Scientist: An arginine sits on a helix at this site on our target, an N-acetyltransferase domain-containing protein from Porphyromonas. The target sequence is: MEIVHIQELSTGIFEAMMNGKKVGELTYRKQGNNCWVVNHTEVAEQCKGQGIARLLVDAVVLYAKKNGYYILPVCSYVKALFNRVPEFQECLYKEEQ

The starting design, a 90-residue minibinder, is: MSEVDKKILKLAEEFEPMFKEAMKNGDENMFKALLQILWDEVGEAAGISSSDLAGIHRDFAKEVIENPGESSEAAMARHLDNIRAVKAAA

Computed backbone of the complex, before any changes:
């Protein structure tokens, strides 16, 4: 399985590919200079339970850490995962100041 | 009780306050997300794909929803033998 990152001007998508077919996706929109608002995570019904959603989040977190972006989780899965996984806190966008 | 069993029960205990908060708020999406994360972690602890646990996690979810006075650890304890059976069949 392979994760493909497609980045556009104001949005982006991480696609999970299995045998050339898309089996999952995570989407974000860009806000300001360094905030990525992660608003959607989805896995094909027949591929659920194989850790694909987690792999998509791992990929966006790794990319954000490497490139100096911060993640604002909006979808419930990513919010819950950020609350659960302490290592993700390094790239959590903190808006309240 | 095995170390794997202890870890699985501890996971249920750790998730209980989050389940209670989601249920109190009527936040169905958060409950489903937490359930998915819990059962992914149970599968990891047991060395089983969480897709092989799908029936068990649905029964667990129903029990948590229908028995709000029961701890999530107690609900999980009823499923330890079945989780072990899935592992043994793998």
């Amino acid at each position: 399985m392979e994760i493909v990152h497609i980045q556009e001007l104001s949005t982006g998508i991480f696609e999970a590919m299995m045998n050339g077919k898309k089996v999952g996706e995570l989407t974000y929109r860009k806000q300001g200079n360094n905030c990525w608002v992660v608003n959607h995570t989805e896995v094909a019904e027949q591929c659920k339970g194989q850790g694909i959603a987690r792999l998509l989040v791992d990929a966006v977190v790794l990319y954000a850490k490497k490139n100096g972006y911060y993640i604002l989780p909006v979808c419930s899965y990513v919010k819950a995962l950020f609350n659960r996984v302490p290592e993700f806190q390094e790239c959590l966008y903190k808006e309240e100041q | 009780m095995s170390e794997v069993d202890k870890k699985i029960l501890k996971l249920a205990e750790e998730f209980e306050p989050m389940f209670k908060e989601a249920m109190k708020n009527g936040d169905e999406n958060m409950f489903k997300a937490l359930l998915q994360i819990l059962w992914d972690e149970v599968g990891e602890a047991a060395g089983i794909s969480s897709s092989d646990l799908a029936g068990i996690h649905r029964d667990f979810a129903k029990e948590v929803i229908e028995n709000p006075g029961e701890s999530s650890e107690a609900a999980m304890a009823r499923h330890l033998d079945n989780i072990r059976a899935v592992k043994a069949a793998a």

What meets that arginine?

Colleague: The binder's Glu14, Phe15 and Glu41 surround it, at target position 84. Binder helix 2 lies along target Ser76, Tyr77 and Ala80, and the following loop approaches target Gly49. All structures and binding changes here are computed, with none measured at the bench.

Scientist: The binder's loop residue Ser49 hydrogen-bonds to the backbone of target Gly49. What affinity change is expected with tyrosine in place of Ser49?

Colleague: A predicted increase, making this mutant the running best. Tyr49 trades that bond for packing against target Gln50, probably because its ring offers a broader surface.

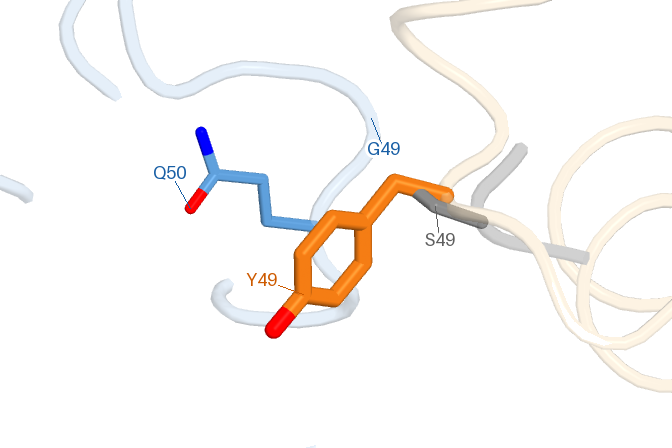
Tyrosine in place of Ser49 near target Gly49 and Gln50, with the old side chain gray, the new one orange and target residues blue. Each close-up shows one of several predicted models, with close polar atoms joined by dashes; the text follows the consensus of the predictions, so the two can differ.

Scientist: I'm considering ordering glutamate in place of Gln36, valine in place of Ala46, serine in place of Tyr49 and glutamate in place of Asp81. Gln36 rests on target Tyr77 and Tyr49 on target Gln50; the others lack steady contact. Better or worse?

Colleague: Far worse in predicted binding. Glu36 gains a salt bridge to target Lys48, but Ser49 only grazes the target loop, and binder Ser50 loses its hydrogen bonds there. Those losses may outweigh the gain.

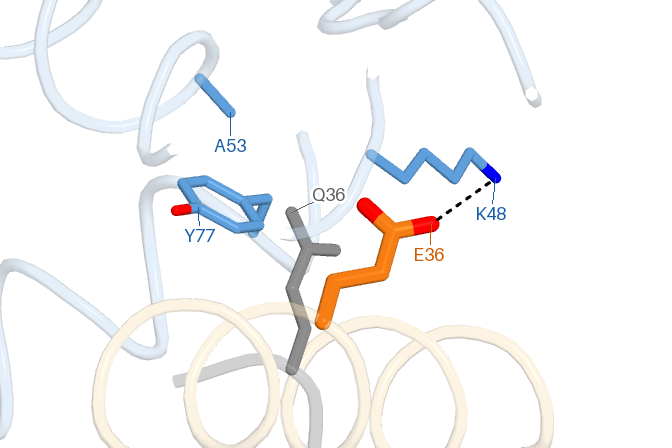
Glutamate in place of Gln36, with target Lys48, Ala53 and Tyr77.

Scientist: Tell me how the interaction changes with valine in place of Leu11 and Leu34, glutamate in place of Gln36 and phenylalanine in place of Glu41. The leucines graze target Arg84 and Ala80 respectively, Gln36 meets target Tyr77, and Glu41 salt-bridges Arg84.

Colleague: The predicted interaction is greatly diminished, and no reliable binding arrangement emerges. Losing the salt bridge could contribute, though no mutation is isolated.

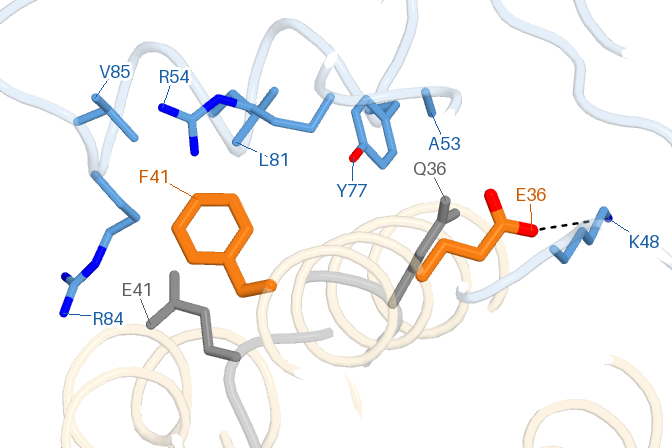
Phenylalanine in place of Glu41 and glutamate in place of Gln36, with target Lys48, Tyr77 and Arg84.

Scientist: Would glutamate in place of Asp5, arginine in place of Lys20, histidine in place of Leu34 and isoleucine in place of Ala75 improve the binder? Only Leu34, on helix 2, reaches the target, brushing Ala80.

Colleague: Probably, yes; predicted binding improves, and all four carry forward. His34 settles against target Ala80, although binder Ala33 loses its packing with target Tyr77. The ring may cover the small alanine well, but the credit belongs to the set.

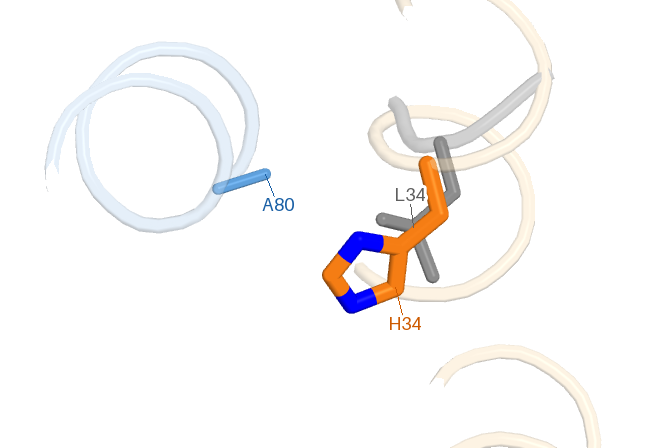
Histidine in place of Leu34, beside target Ala80.

Scientist: Before I order glutamine in place of Glu14 and Glu41, methionine in place of Asn29 and leucine in place of Ala33, do they hurt binding? Both glutamates pair with target Arg84; Ala33 rests against target Ser76, which Asn29 skims.

Colleague: Yes, predicted binding suffers badly, and the binder's placement becomes uncertain. Neutral glutamines cannot form salt bridges, and leucine may crowd Ser76.

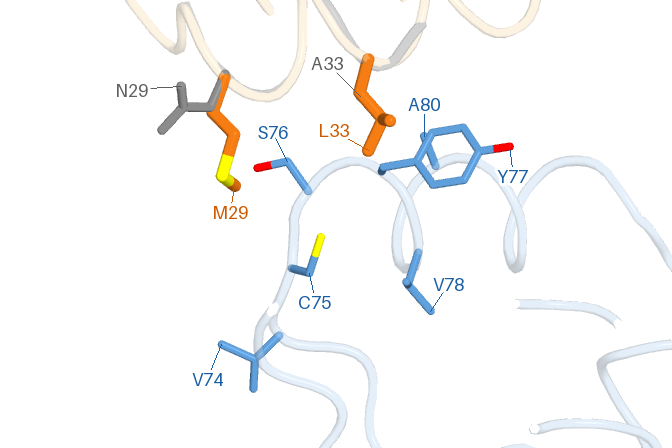
Leucine in place of Ala33 and methionine in place of Asn29, overlaid on the earlier pose near target Ser76, Tyr77 and Ala80.

Scientist: His57, on binder helix 3, has no lasting target contact. What should arginine in place of His57 do to affinity?

Colleague: A decrease is predicted. Arg57 finds no target partner either, while binder Glu41 loses its packing against target Arg84. The contacts don't explain that indirect effect.

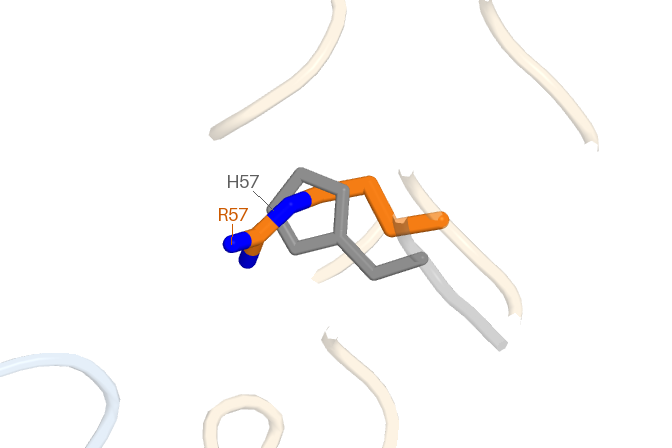
Arginine in place of His57, with no target residue close enough to draw.

Scientist: Is binding better or worse with tryptophan in place of Phe15, valine in place of Met30, alanine in place of Glu41 and glycine in place of Ser50? Phe15 and Glu41 contact target Arg84, Met30 spans target Ser76, Lys79 and Ala80, and Ser50 hydrogen-bonds to target Gly49.

Colleague: Worse; modelled binding drops steeply, with no dependable pose. The shorter side chains probably give up packing and charge pairing, and glycine may loosen helix 3.

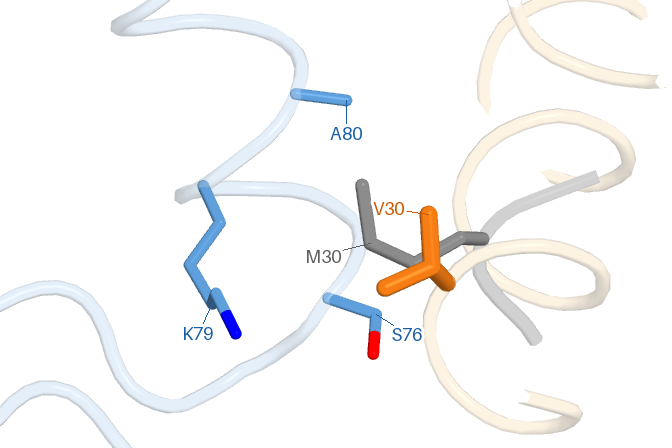
Valine in place of Met30, with target Ser76, Lys79 and Ala80.

Scientist: Leu11, on binder helix 1, only just reaches target Arg84. How does methionine in place of Leu11 alter the interaction?

Colleague: It is sharply diminished in the prediction. Met11 holds no steady target contact, but so small a loss hardly explains the drop. Perhaps leucine helps position the binder's helices.

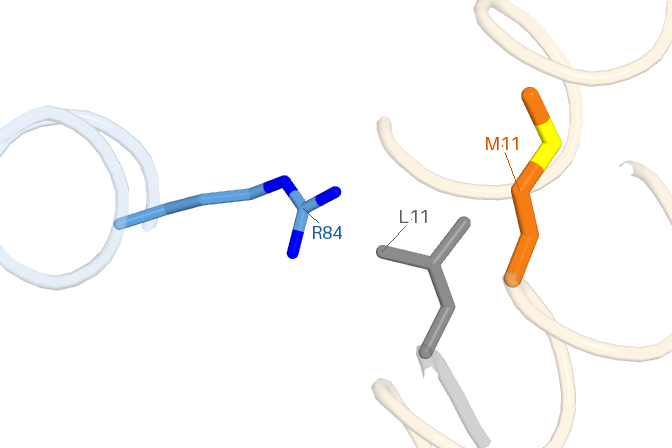
Methionine in place of Leu11, near target Arg84.

Scientist: Would valine in place of Leu11 and Ile37, phenylalanine in place of Met30 and leucine in place of Ala33 help? Leu11 brushes target Arg84, Met30 and Ala33 share target Ser76, and Ile37 nestles among target Tyr77, Ala80 and Leu81.

Colleague: Probably not; predicted binding looks far worse, and the docking is unresolved. All the replacements are hydrophobic, so a poor match of shapes is plausible.

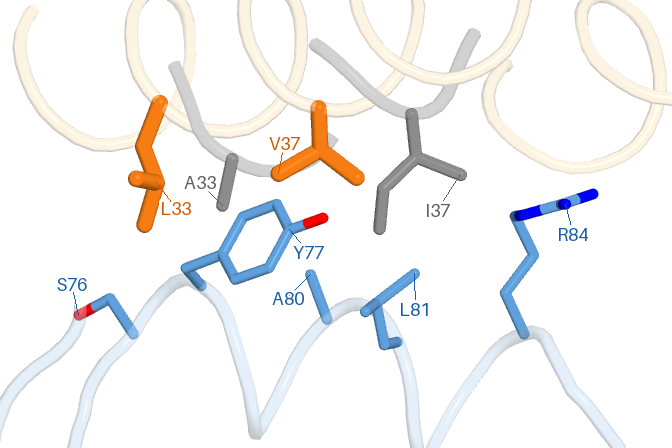
Valine in place of Ile37 and leucine in place of Ala33, with target Ser76, Tyr77, Ala80 and Leu81.

Scientist: Before they go on the order sheet, is there harm in tyrosine in place of Asn29, leucine in place of Tyr49, asparagine in place of Ser50 and glutamine in place of Ser51? Asn29 skims target Ser76, Tyr49 meets target Gln50, and both serines hydrogen-bond to target Gly49.

Colleague: Yes, predicted binding suffers. Asn50 keeps a backbone bond to Gly49, but the other three make only glancing contact. A looser hold on the target loop seems the likely cause.

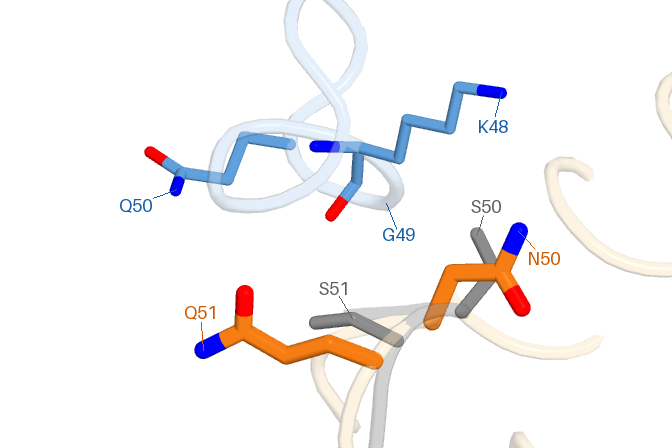
Glutamine in place of Ser51 and asparagine in place of Ser50, with target Lys48, Gly49 and Gln50.

Scientist: Ala46, on binder helix 2, makes no consistent target contact. What affinity change is expected from valine in place of Ala46 alone?

Colleague: A computed increase, so it joins the running best. Val46 has no steady target contact either, and binder Met30 slips off target Ala80, so the contacts don't explain the gain. This mutation appeared earlier in a failing group, which shows how little a group says about each member.

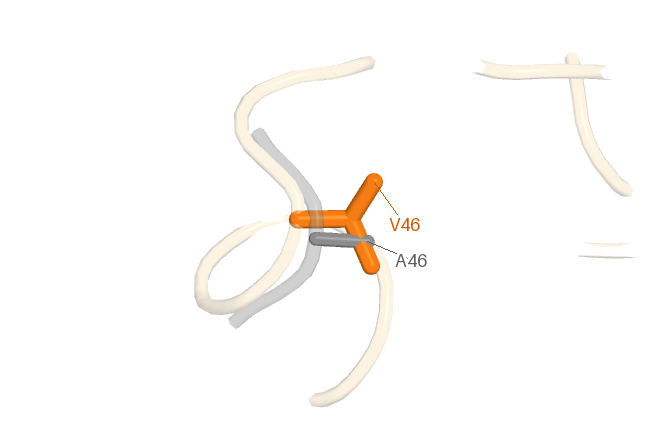
Valine in place of Ala46, with no target residue near enough to show.

Scientist: I might order isoleucine in place of Leu11, leucine in place of Phe15, glycine in place of Asn29 and threonine in place of Ser51. The first two border target Arg84, Asn29 grazes target Ser76, and Ser51 hydrogen-bonds to target Gly49. Better or worse than the running best?

Colleague: Worse; predicted binding drops. Leu15 still meets Arg84, but Thr51 leaves Gly49 for target Lys48, and binder Ile37 loses target Tyr77. The missing hydrogen bonds and packing may both matter.

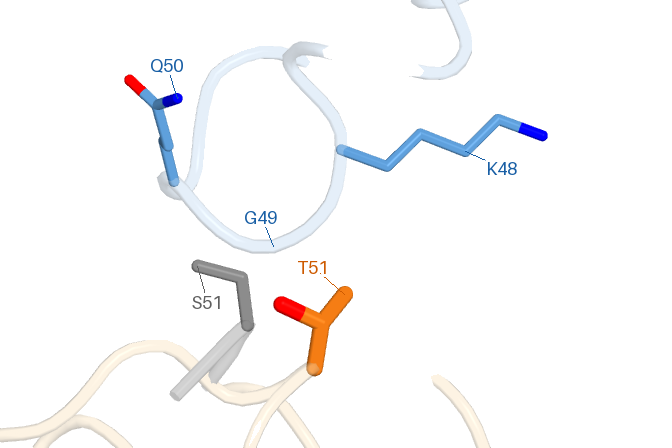
Threonine in place of Ser51, with target Lys48, Gly49 and Gln50.

Scientist: Describe the effect of alanine in place of Gln36, lysine in place of Glu41, arginine in place of Tyr49 and glutamine in place of Ser51. The originals contact target Tyr77, Arg84, Gln50 and Gly49, respectively.

Colleague: The modelled interaction is much diminished, leaving no trustworthy pose. Lysine could repel Arg84, while the other mutations may disturb the rest of the interface.

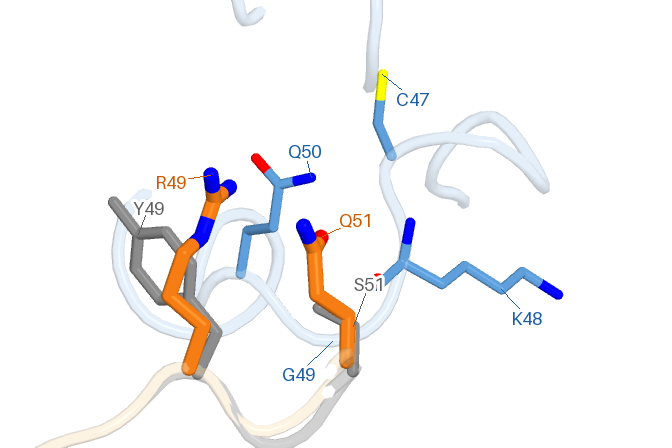
Glutamine in place of Ser51 and arginine in place of Tyr49, overlaid on the earlier pose near target Lys48, Gly49 and Gln50.

Scientist: Would isoleucine in place of Asn29, phenylalanine in place of Ile37, aspartate in place of Glu41 and methionine in place of Tyr49 make it better? In order, the originals brush target Ser76, cover the patch around target Leu81, pair with target Arg84 and lean on target Gln50.

Colleague: Probably not; the prediction is far worse, without a convincing complex. Phenylalanine may be too bulky, and aspartate, despite keeping the charge, may be too short.

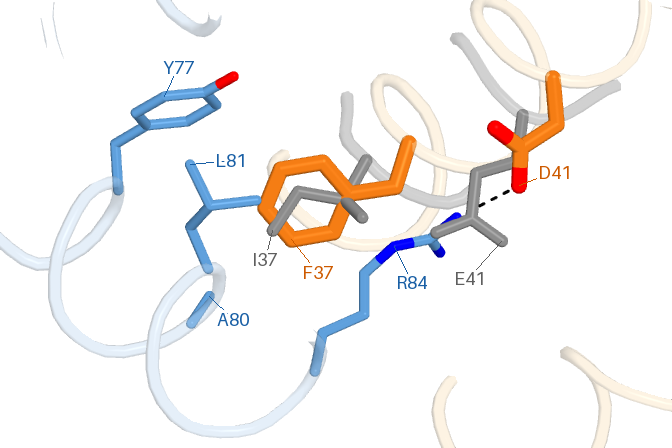
Phenylalanine in place of Ile37 and aspartate in place of Glu41, with target Tyr77, Ala80, Leu81 and Arg84.

Scientist: Glu14 salt-bridges target Arg84 from binder helix 1. Before I order asparagine in place of Glu14, does it hurt?

Colleague: Yes, expected binding suffers greatly. Asn14 has no stable target contact. Being shorter and neutral, it cannot replace the salt bridge, which this single mutation suggests is important.

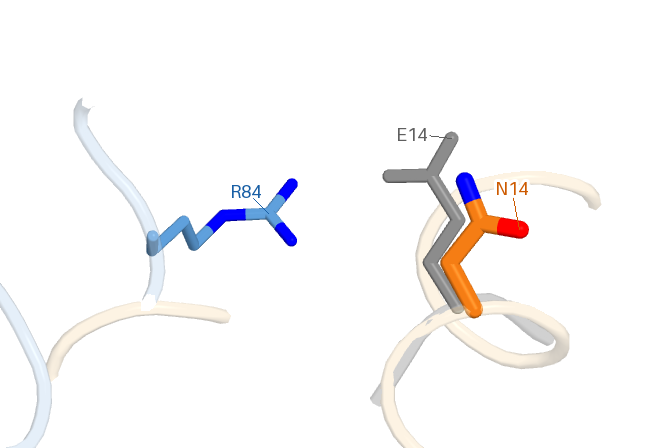
Asparagine in place of Glu14, near target Arg84.

Scientist: Glu41, on binder helix 2, both lies against target Arg84 and pairs with its charge. What happens to affinity with alanine in place of Glu41?

Colleague: A large predicted decrease. Ala41 loses both interactions, and binder Ser51 lets go of target Gly49. The glutamate may therefore also steady the wider interface.

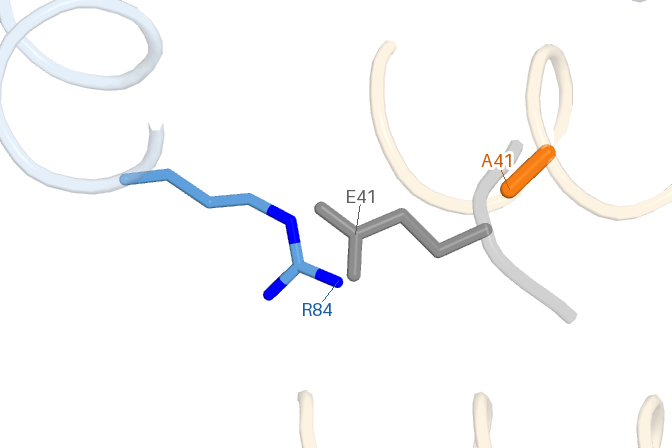
Alanine in place of Glu41, near target Arg84.

Scientist: I'm weighing a return to serine in place of Tyr49, whose ring rests on target Gln50. Does that mutant bind better or worse?

Colleague: Worse; computed binding drops. Ser49 merely brushes target Lys48 and Gly49, binder Ser50 and Ser51 lose some hydrogen bonding to Gly49, and Glu41 loses its packing with target Arg84. Tyrosine probably helps seat its neighbours.

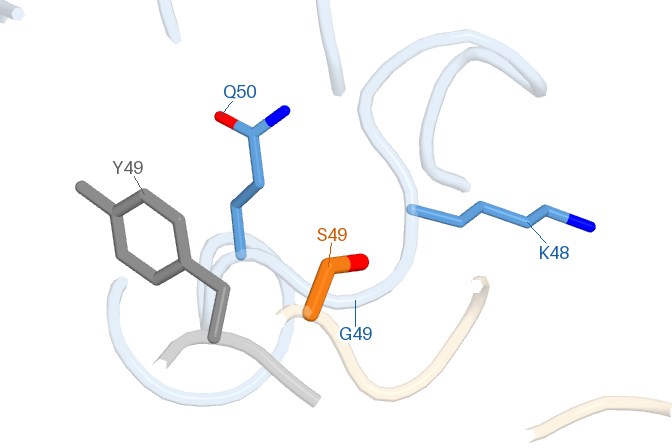
Serine in place of Tyr49, with target Lys48, Gly49 and Gln50.

Scientist: How is the interaction altered by glutamate in place of Leu11, tryptophan in place of Gln36, lysine in place of Glu41 and valine in place of Ser51? Leu11 skims target Arg84, Glu41 pairs with it, Gln36 meets target Tyr77, and Ser51 holds target Gly49.

Colleague: It is predicted to be severely diminished. The binder shifts, and Trp36 spreads across target Thr41, Glu42, Val43, Lys48, Ala53 and Tyr77. However, binder Lys41 puts positive charge beside Arg84, and Val51 loses Gly49. The extra packing apparently cannot compensate.

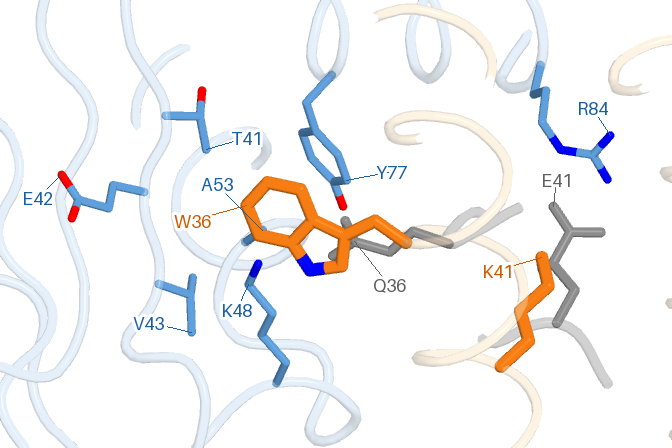
Tryptophan in place of Gln36 and lysine in place of Glu41, with target residues including Val43, Lys48, Tyr77 and Arg84.

Scientist: Which design is best overall?

Colleague: The one with glutamate in place of Asp5, arginine in place of Lys20, histidine in place of Leu34, valine in place of Ala46, tyrosine in place of Ser49 and isoleucine in place of Ala75. It is predicted to bind far better than the start, with a confidently modelled interface. Its sequence is: MSEVEKKILKLAEEFEPMFREAMKNGDENMFKAHLQILWDEVGEAVGIYSSDLAGIHRDFAKEVIENPGESSEAIMARHLDNIRAVKAAA

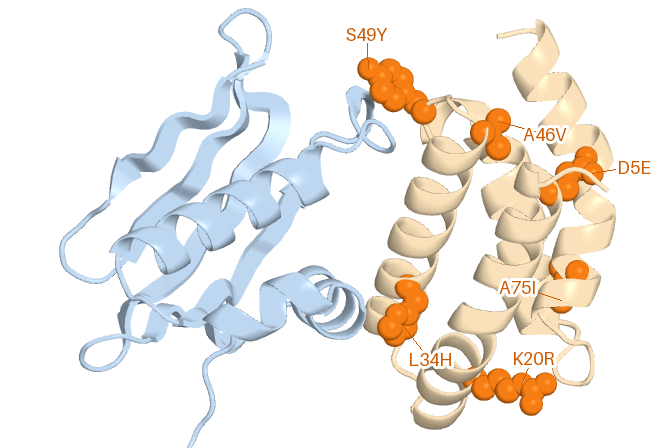
The whole final complex, with the target pale blue, the binder pale orange and side chains that differ from the start as orange spheres.

Scientist: So what does this target want from a binder?

Colleague: The predictions favor glutamates at binder positions 14 and 41 to pair with target Arg84, with Phe15 alongside and leucine kept at 11. Along helix 2, they favor hydrophobic Met30, small Ala33 and branched Ile37, joined by His34 and Gln36, against the target helix from Ser76 to Leu81, though those positions changed only in groups. At the target loop, they favor tyrosine at binder position 49 against Gln50, and serines at 50 and 51 hydrogen-bonding to Gly49. Away from the contacts, they prefer the binder's Val46 and His57.

They argue against removing or reversing the negative charges beside Arg84, resizing several packing residues at once, and giving up the hold on the target loop for new contacts elsewhere.